Client: The target is the divalent-cation tolerance protein CutA from Zetaproteobacteria: MVKICVIKTSVRSIEQADMLADGLVAAGIAACVQIFGPGMSVYRWQGRVEQEQEFYLTIKTSTELCKVVVDWLTESHPYDTPEIIWAEYQASDVYADWLAGAVKLDF

The starting nanobody, numbered sequentially, is: QVQLAESGGGLVQPGGSLRLSCSASGGTFGINLWGWYRQAPGKQRELVASILDFRGPLTNYADSVKGRFTISRDNVEKRVYLEMNNLKPEDTAVYYCNAYTKLGQYWGQGTQVTVSS

Co-folded model of the target and the binder:
């Protein structure tokens, strides 16, 4: 069974999304970052329902690098309380092989 | 505001070595990711090497430079280095230092590396 880690986060602008995506790939800790948006986030904040335009990142990496990505996002994210959530996914052999070659395996 | 300054470029013969240095000044946020990029005439800028500080250094290299180049950092002096060995003509480019902070991405002005007989 070949598993990968998928991390999701969101930011307020395409510039912020590009910065995080570029950093993750440049560091070799993410194989792929998909940027979606603009979209609308609806959430409860300080007793009110808020709506905000956001850009969403889906980050693909190895299970071994998952904590590294989460920690880097925590330090580099522009929000004080960012959404950073993740799960392990099953991956096809071909995609998992490509992903393993695209990230830093020795740390 | 973070300012980056590169040094150590120059002219070298094939098979030679150079060590690039980049220093950071200004700003109040730490730098957790450094990179070296290069741009040859008529080509797009490409990543050469990066170094992330997470439980020790995590390094990443372009395939074309693996085994020949080594990136390192000095967190106290806010510096990053690129040791370039066994240089080839295709390594000829302007090399740029890059740093990521919580506030943004910053670039140096570049230093020329020329590998020629």
């Amino acid at each position: 069974m070949v598993k990968i880690c998928v991390i999701k986060t969101s930011v307020r602008s395409i510039e912020q999304a590009d910065m995080l995506a570029d950093g993750l790939v440049a560091a070799g800790i993410a194989a792929c970052v998909q940027i979606f948006g603009p979209g609308m986030s609806v959430y409860r904040w300080q007793g009110r329902v808020e709506q905000e335009q956001e850009f969403y990142l889906t980050i693909k990496t190895s299970t071994e690098l998952c904590k590294v990505v989460v920690d880097w996002l925590t330090e580099s994210h522009p929000y004080d309380t960012p959404e950073i959530i993740w799960a392990e996914y099953q991956a096809s052999d071909v995609y998992a092989d490509w992903l393993a070659g695209a990230v830093k395996l020795d740390f | 505001q973070v300012q980056l300054a590169e040094s150590g470029g120059g002219l070298v013969q094939p098979g030679g070595s150079l060590r690039l240095s980049c220093s950071a000044s200004g700003g109040t946020f730490g730098i957790n990711l450094w990179g070296w990029y290069r741009q040859a005439p008529g080509k797009q800028r490409e990543l050469v090497a990066s170094i992330l500080d997470f439980r020790g250094p995590l390094t990443n290299y372009a395939d074309s430079v693996k085994g020949r180049f080594t990136i390192s950092r000095d967190n106290v002096e806010k510096r990053v280095y690129l040791e370039m060995n066994n240089l080839k003509p295709e390594d000829t480019a302007v090399y740029y230092c890059n740093a990521y902070t919580k506030l943004g991405q910053y670039w140096g002005q570049g230093t020329q590396v020329t590998v020629s007989s």

Consultant: All structures and binding changes here are computational predictions, not measurements.

Client: What do the nanobody mutations Asn32→His, Leu33→Gln and Lys102→His do?

Consultant: They are predicted to diminish binding sharply, leaving no reliable pose. Originally, Asn32 in CDR1 hydrogen-bonds to CutA's Trp72 and Ser76, Leu33 rests against its Gly23 and Ala27, and Lys102 in CDR3 only grazes it. No one mutation can be singled out.

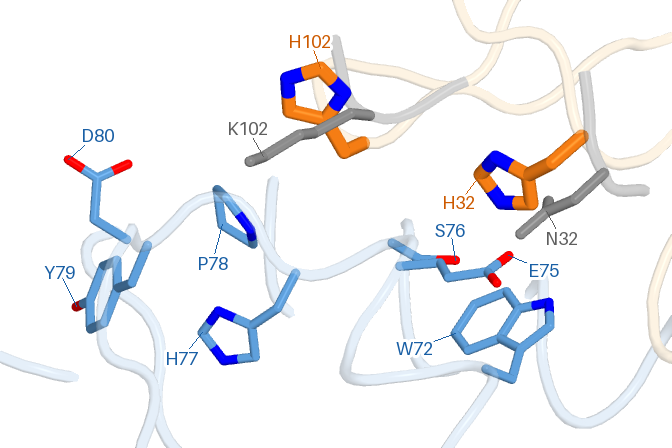
Lys102→His and Asn32→His near CutA's Trp72 and Ser76, with old side chains gray, new ones orange and target residues blue. The close-ups each come from a single predicted structure, whose polar contacts are dashed; the discussion ignores those that don't recur across predictions.

Client: And Asn32→Arg, Tyr100→Val and Lys102→Tyr?

Consultant: These are expected to hurt badly, again without a credible pose. Tyr100 in CDR3 normally covers CutA's Met19 and Gly23. Valine may be too short for that, or arginine too long to replace Asn32.

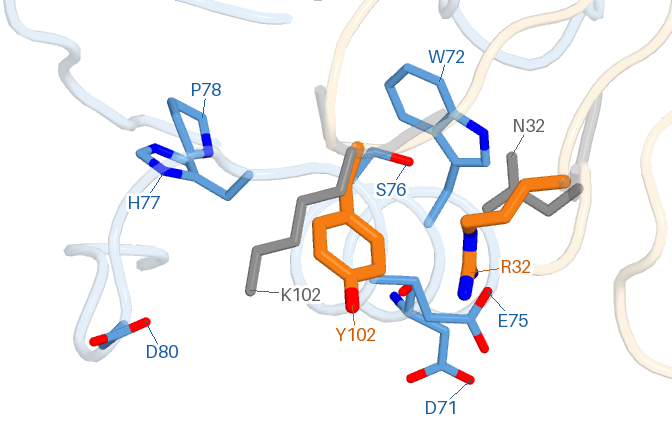
Asn32→Arg and Lys102→Tyr overlaid on the earlier pose, near CutA's Trp72 and His77.

Client: What about Asn32→His, Phe54→Arg and Tyr100→Asn?

Consultant: Binding is predicted to diminish greatly, and no dependable complex emerges. Losing two aromatic rings, including CDR2's Phe54 against CutA's Asp71, could cost too much packing, though His32 may contribute.

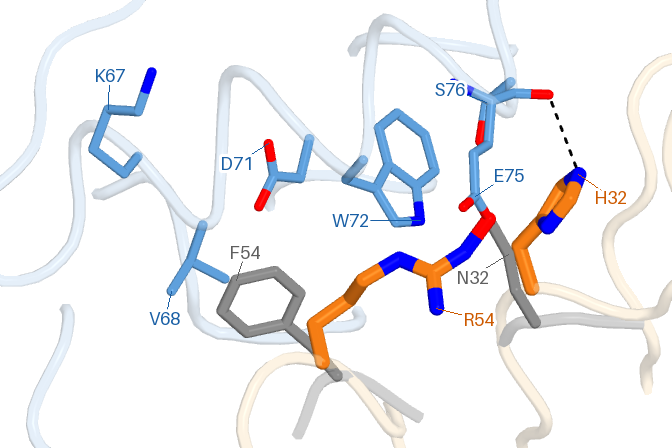
Asn32→His and Phe54→Arg near CutA's Asp71 and Trp72.

Client: Asn32→Thr alone?

Consultant: It is predicted to boost binding greatly, and this design becomes the template for further mutations. Threonine keeps the hydrogen bonds to CutA's Trp72 and Ser76, adds one from its own backbone to Trp72, and nestles against both residues and Glu75. Its compact shape probably lets it bond and pack at once.

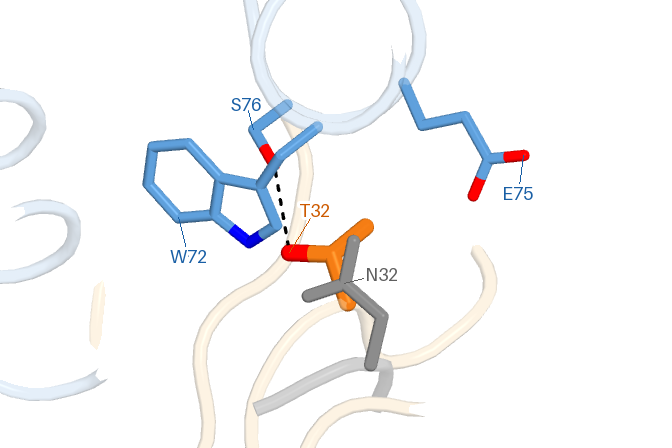
Asn32→Thr beside CutA's Trp72, Glu75 and Ser76.

Client: Then Thr32→Leu?

Consultant: That is expected to hurt considerably. Leucine has no hydroxyl, loses all of threonine's hydrogen bonds and leans only on CutA's Ser76. The template keeps Thr32.

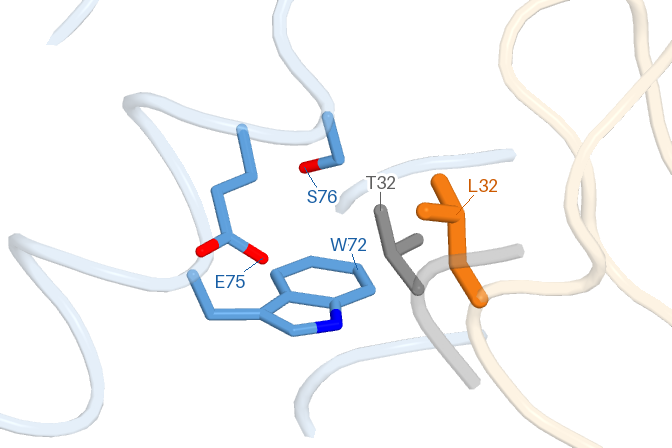
Thr32→Leu beside CutA's Trp72, Glu75 and Ser76.

Client: How about Arg55→Lys and Pro57→Glu in CDR2?

Consultant: Predicted binding is essentially unchanged, so the template stands. Arg55's salt bridge to CutA's Asp71 and contact with its Lys67 disappear, and neither new residue engages steadily. That bridge seems dispensable.

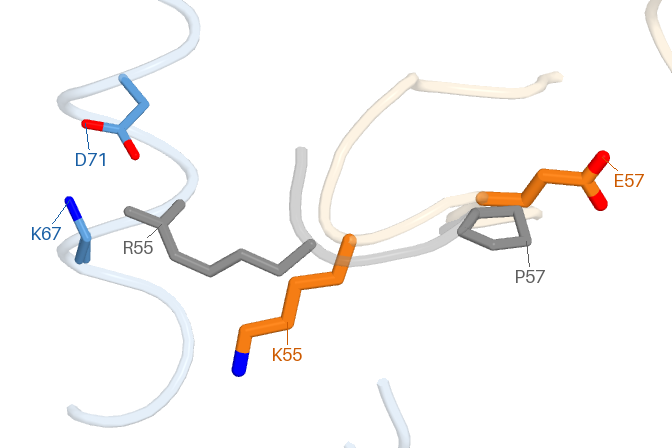
Arg55→Lys and Pro57→Glu with CutA's Lys67 and Asp71.

Client: Leu33→Trp with Lys102→Arg?

Consultant: The pair is predicted to diminish binding severely, with no trustworthy pose. In the template, Leu33 fits against CutA's Gly23, Ala27 and Trp72, and Lys102 against its His77. Tryptophan may overcrowd the first site, but arginine could also be responsible.

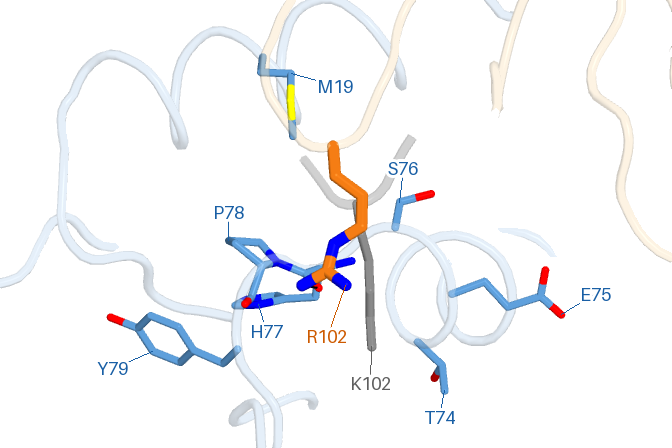
Lys102→Arg near CutA's Ser76, His77 and Pro78.

Client: What does Thr32→Ile do?

Consultant: It is expected to hurt a great deal. Isoleucine branches like threonine and still contacts CutA's Trp72 and Ser76, but the hydrogen bonds vanish. Branching alone apparently cannot replace a small side chain with a hydroxyl.

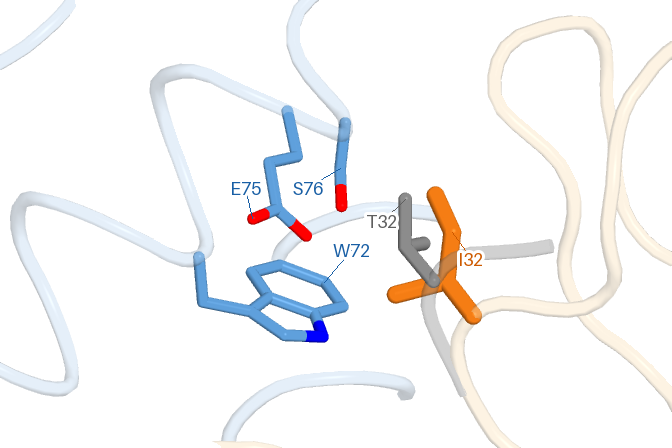
Thr32→Ile beside CutA's Trp72, Glu75 and Ser76.

Client: And Thr59→His with Thr101→Leu?

Consultant: Together they are predicted to diminish binding. Both positions, in CDR2 and CDR3, only skim the target before and after. Other contacts rearrange, with the nanobody's Leu33 leaving CutA's Trp72, but they offer no clear explanation.

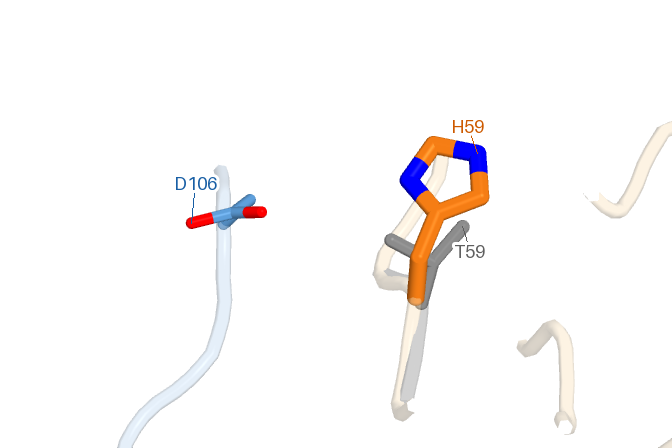
Thr59→His near CutA's Asp106.

Client: Lys102→Trp by itself?

Consultant: This one is expected to hurt heavily, and no convincing pose remains. A rigid double ring may not fit where flexible lysine lies along CutA's His77. Position 102 could therefore have contributed to the earlier losses too.

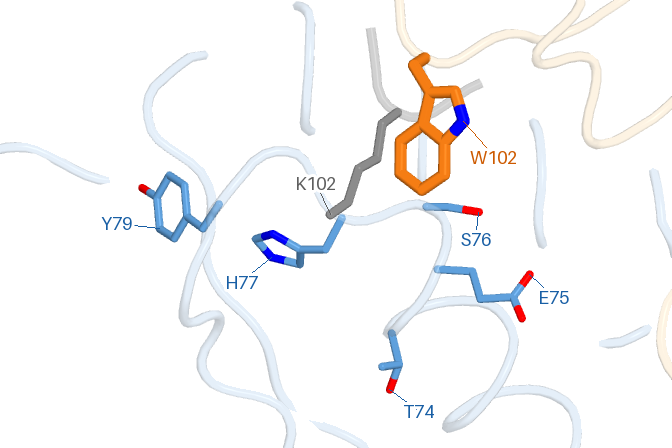
Lys102→Trp near CutA's Ser76, His77 and Tyr79.

Client: Phe54→Val and Tyr100→Arg?

Consultant: They are predicted to diminish binding steeply. Valine gives up Phe54's contacts with CutA's Asp71, Trp72 and Glu75. Arginine merely brushes the target's Ala26, whereas Tyr100 covered its Met19, Gly23 and Trp72. The pose shifts, suggesting that at least one ring helps seat the nanobody.

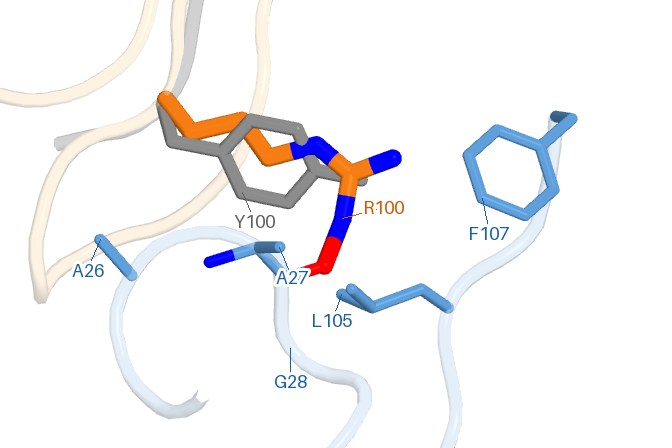
Tyr100→Arg near CutA's Ala26 and Ala27, with the old binder overlaid on the new pose.

Client: What about Phe54→Ile?

Consultant: It is expected neither to help nor to hurt, and is not adopted. Isoleucine reaches the same Asp71, Trp72 and Glu75 on CutA, so a sizeable nonpolar side chain seems sufficient without a ring.

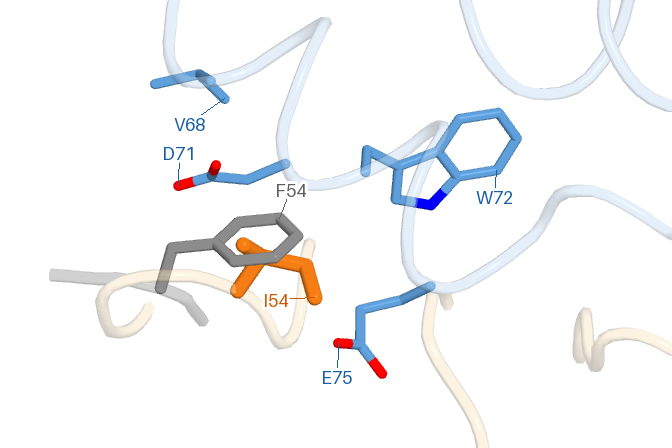
Phe54→Ile beside CutA's Asp71, Trp72 and Glu75.

Client: Leu58→Ile with Gln105→Arg?

Consultant: These are predicted to boost binding, and both enter the template. In CDR2, Ile58 preserves leucine's contacts with CutA's Val68 and Phe107. In CDR3, Gln105 hardly reached the target's Met19, while arginine lies against it and forms a salt bridge with Asp22. That charge pairing is a plausible reason, though neither mutation is tested alone.

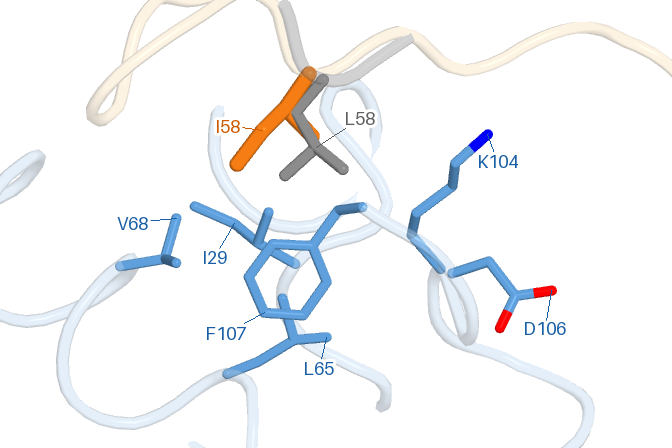
Leu58→Ile near CutA's Val68 and Phe107.

Client: Thr28→Ile in CDR1?

Consultant: No real change in binding is predicted, and the template stays. Neither side chain makes lasting contact with CutA.

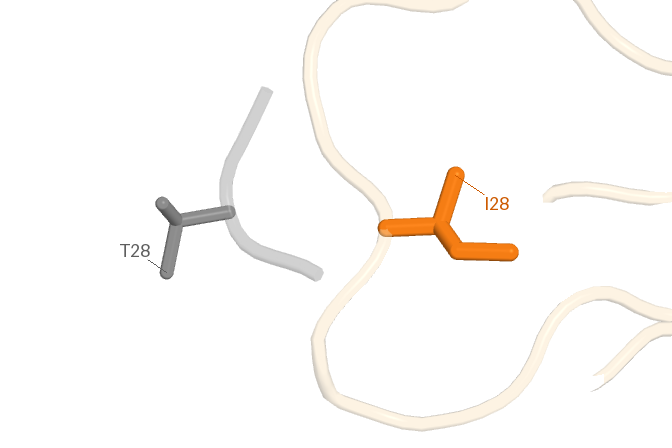
Thr28→Ile, with the old binder overlaid on the new pose and no target residue close enough to draw.

Client: And Phe54→Ile with Gly56→Ile?

Consultant: Binding is expected to stay about level, so neither is kept. Position 54 trades CutA's Lys67, Val68 and Asp71 for its Trp72. Ile56 only grazes the target's Val68 and Phe107, probably too lightly to add much.

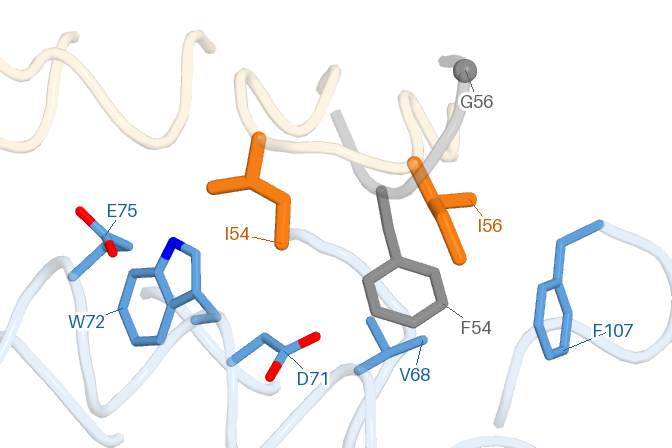
Phe54→Ile and Gly56→Ile near CutA's Val68 and Trp72, with the old binder overlaid on the new pose.

Client: What of Ser50→Thr, Tyr100→Trp and Leu103→Gly?

Consultant: The trio is expected to help, and joins the template. Thr50 in CDR2 retains serine's hydrogen bond to the backbone of CutA's Ala26 and adds packing there. Trp100 loses tyrosine's bond to the target's Gly23 but extends its coverage to Asp22. Where Leu103 made no stable contact, glycine bonds backbone to backbone with CutA's Ser76, perhaps because CDR3 can bend closer. The credit cannot be divided among them.

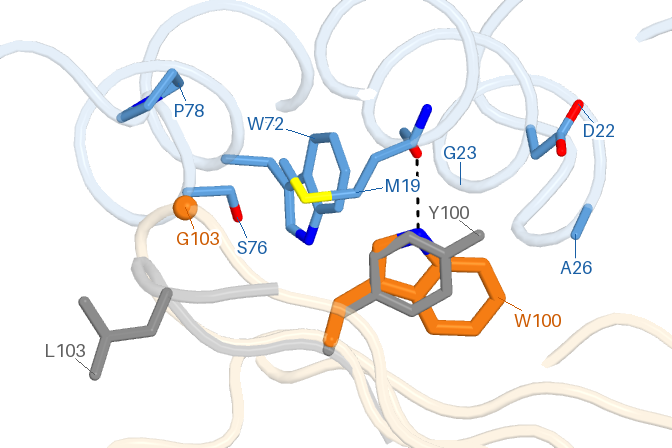
Tyr100→Trp and Leu103→Gly near CutA's Met19, Asp22 and Ser76.

Client: Thr50→Tyr?

Consultant: It is predicted to diminish binding drastically. Tyrosine touches CutA's Ala26 and Ala27 but loses the hydrogen bond to Ala26's backbone. Its hydroxyl probably sits too far out to do the job of serine's or threonine's.

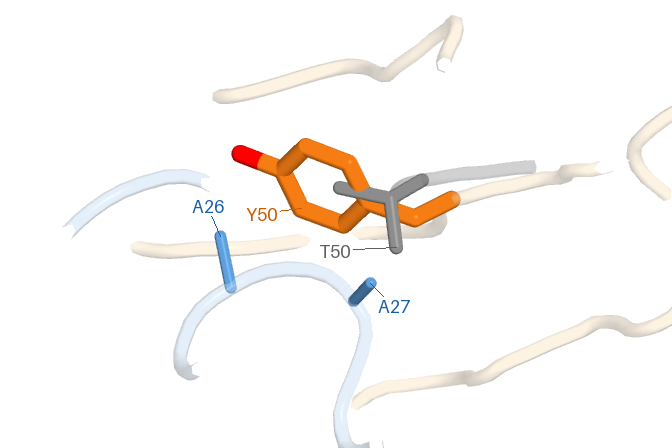
Thr50→Tyr beside CutA's Ala26 and Ala27.

Client: Gly103→Leu with Arg105→Ser?

Consultant: That design is expected to hurt binding. The backbone bond to CutA's Ser76 and the salt bridge to its Asp22 both go, as do the bonds from the nanobody's Lys102 to the backbone of the target's His77 and Tyr79. Either mutation could matter.

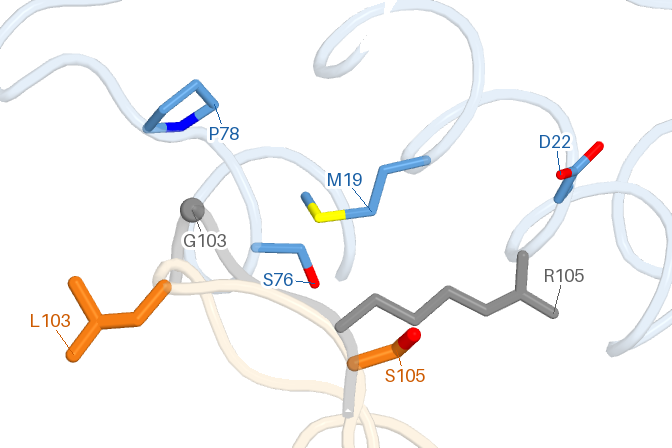
Gly103→Leu and Arg105→Ser near CutA's Asp22 and Ser76.

Client: And Ile58→Thr with Arg105→Asn?

Consultant: These are predicted to diminish binding, so the template holds. Smaller, polar threonine loses the contact with CutA's Val68, and neutral asparagine cannot form the salt bridge to its Asp22. Both losses plausibly count.

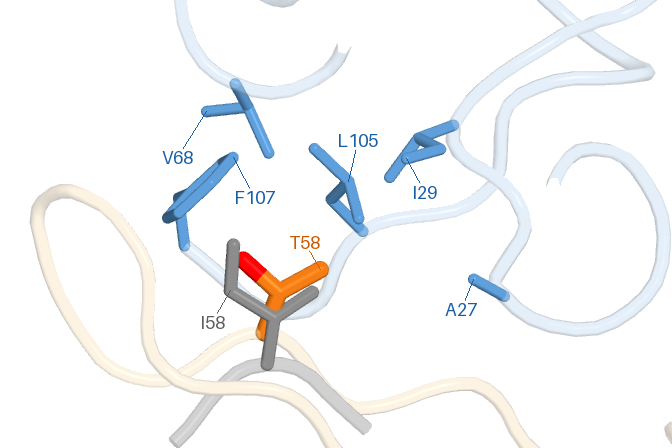
Ile58→Thr near CutA's Ile29, Val68 and Phe107.

Client: Which design is best overall?

Consultant: The template carrying Asn32→Thr, Ser50→Thr, Leu58→Ile, Tyr100→Trp, Leu103→Gly and Gln105→Arg. It has a confidently modelled interface and is predicted to bind far better than the start.

Its sequence is: QVQLAESGGGLVQPGGSLRLSCSASGGTFGITLWGWYRQAPGKQRELVATILDFRGPITNYADSVKGRFTISRDNVEKRVYLEMNNLKPEDTAVYYCNAWTKGGRYWGQGTQVTVSS

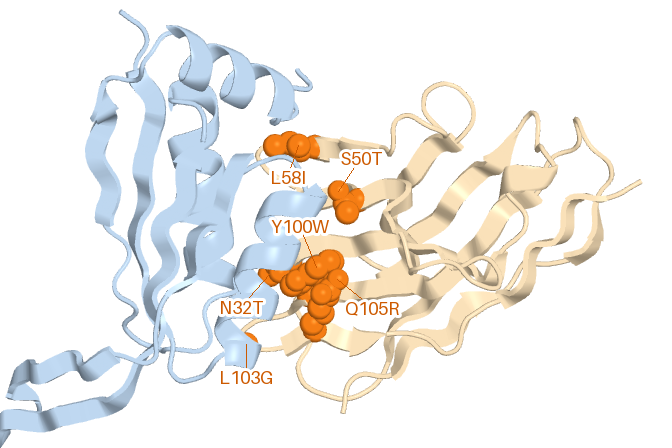
The final complex, with CutA pale blue, the nanobody pale orange and side chains that differ from the start as orange spheres.

Client: So what does CutA want from a binder?

Consultant: The predictions favor a close fit against two helical stretches of CutA, Met19 to Ala27 and Lys67 to Ser76. The clearest preference is for threonine at nanobody position 32, bonding to the target's Trp72 and Ser76. Position 50 suits a small hydroxyl side chain that reaches the backbone of CutA's Ala26.

Nanobody positions 33, 54 and 58 appear to suit nonpolar side chains, and position 100 an aromatic ring over the target's Met19 and Gly23. In CDR3, the predictions favor keeping Lys102 and Gly103 bonded to the backbone around CutA's His77, and Arg105 paired with its Asp22, although the evidence for Gly103 and Arg105 comes from combined mutations.

They argue against leucine or isoleucine at nanobody position 32, tyrosine at 50 and tryptophan at 102, where added bulk costs hydrogen bonds or a reliable pose.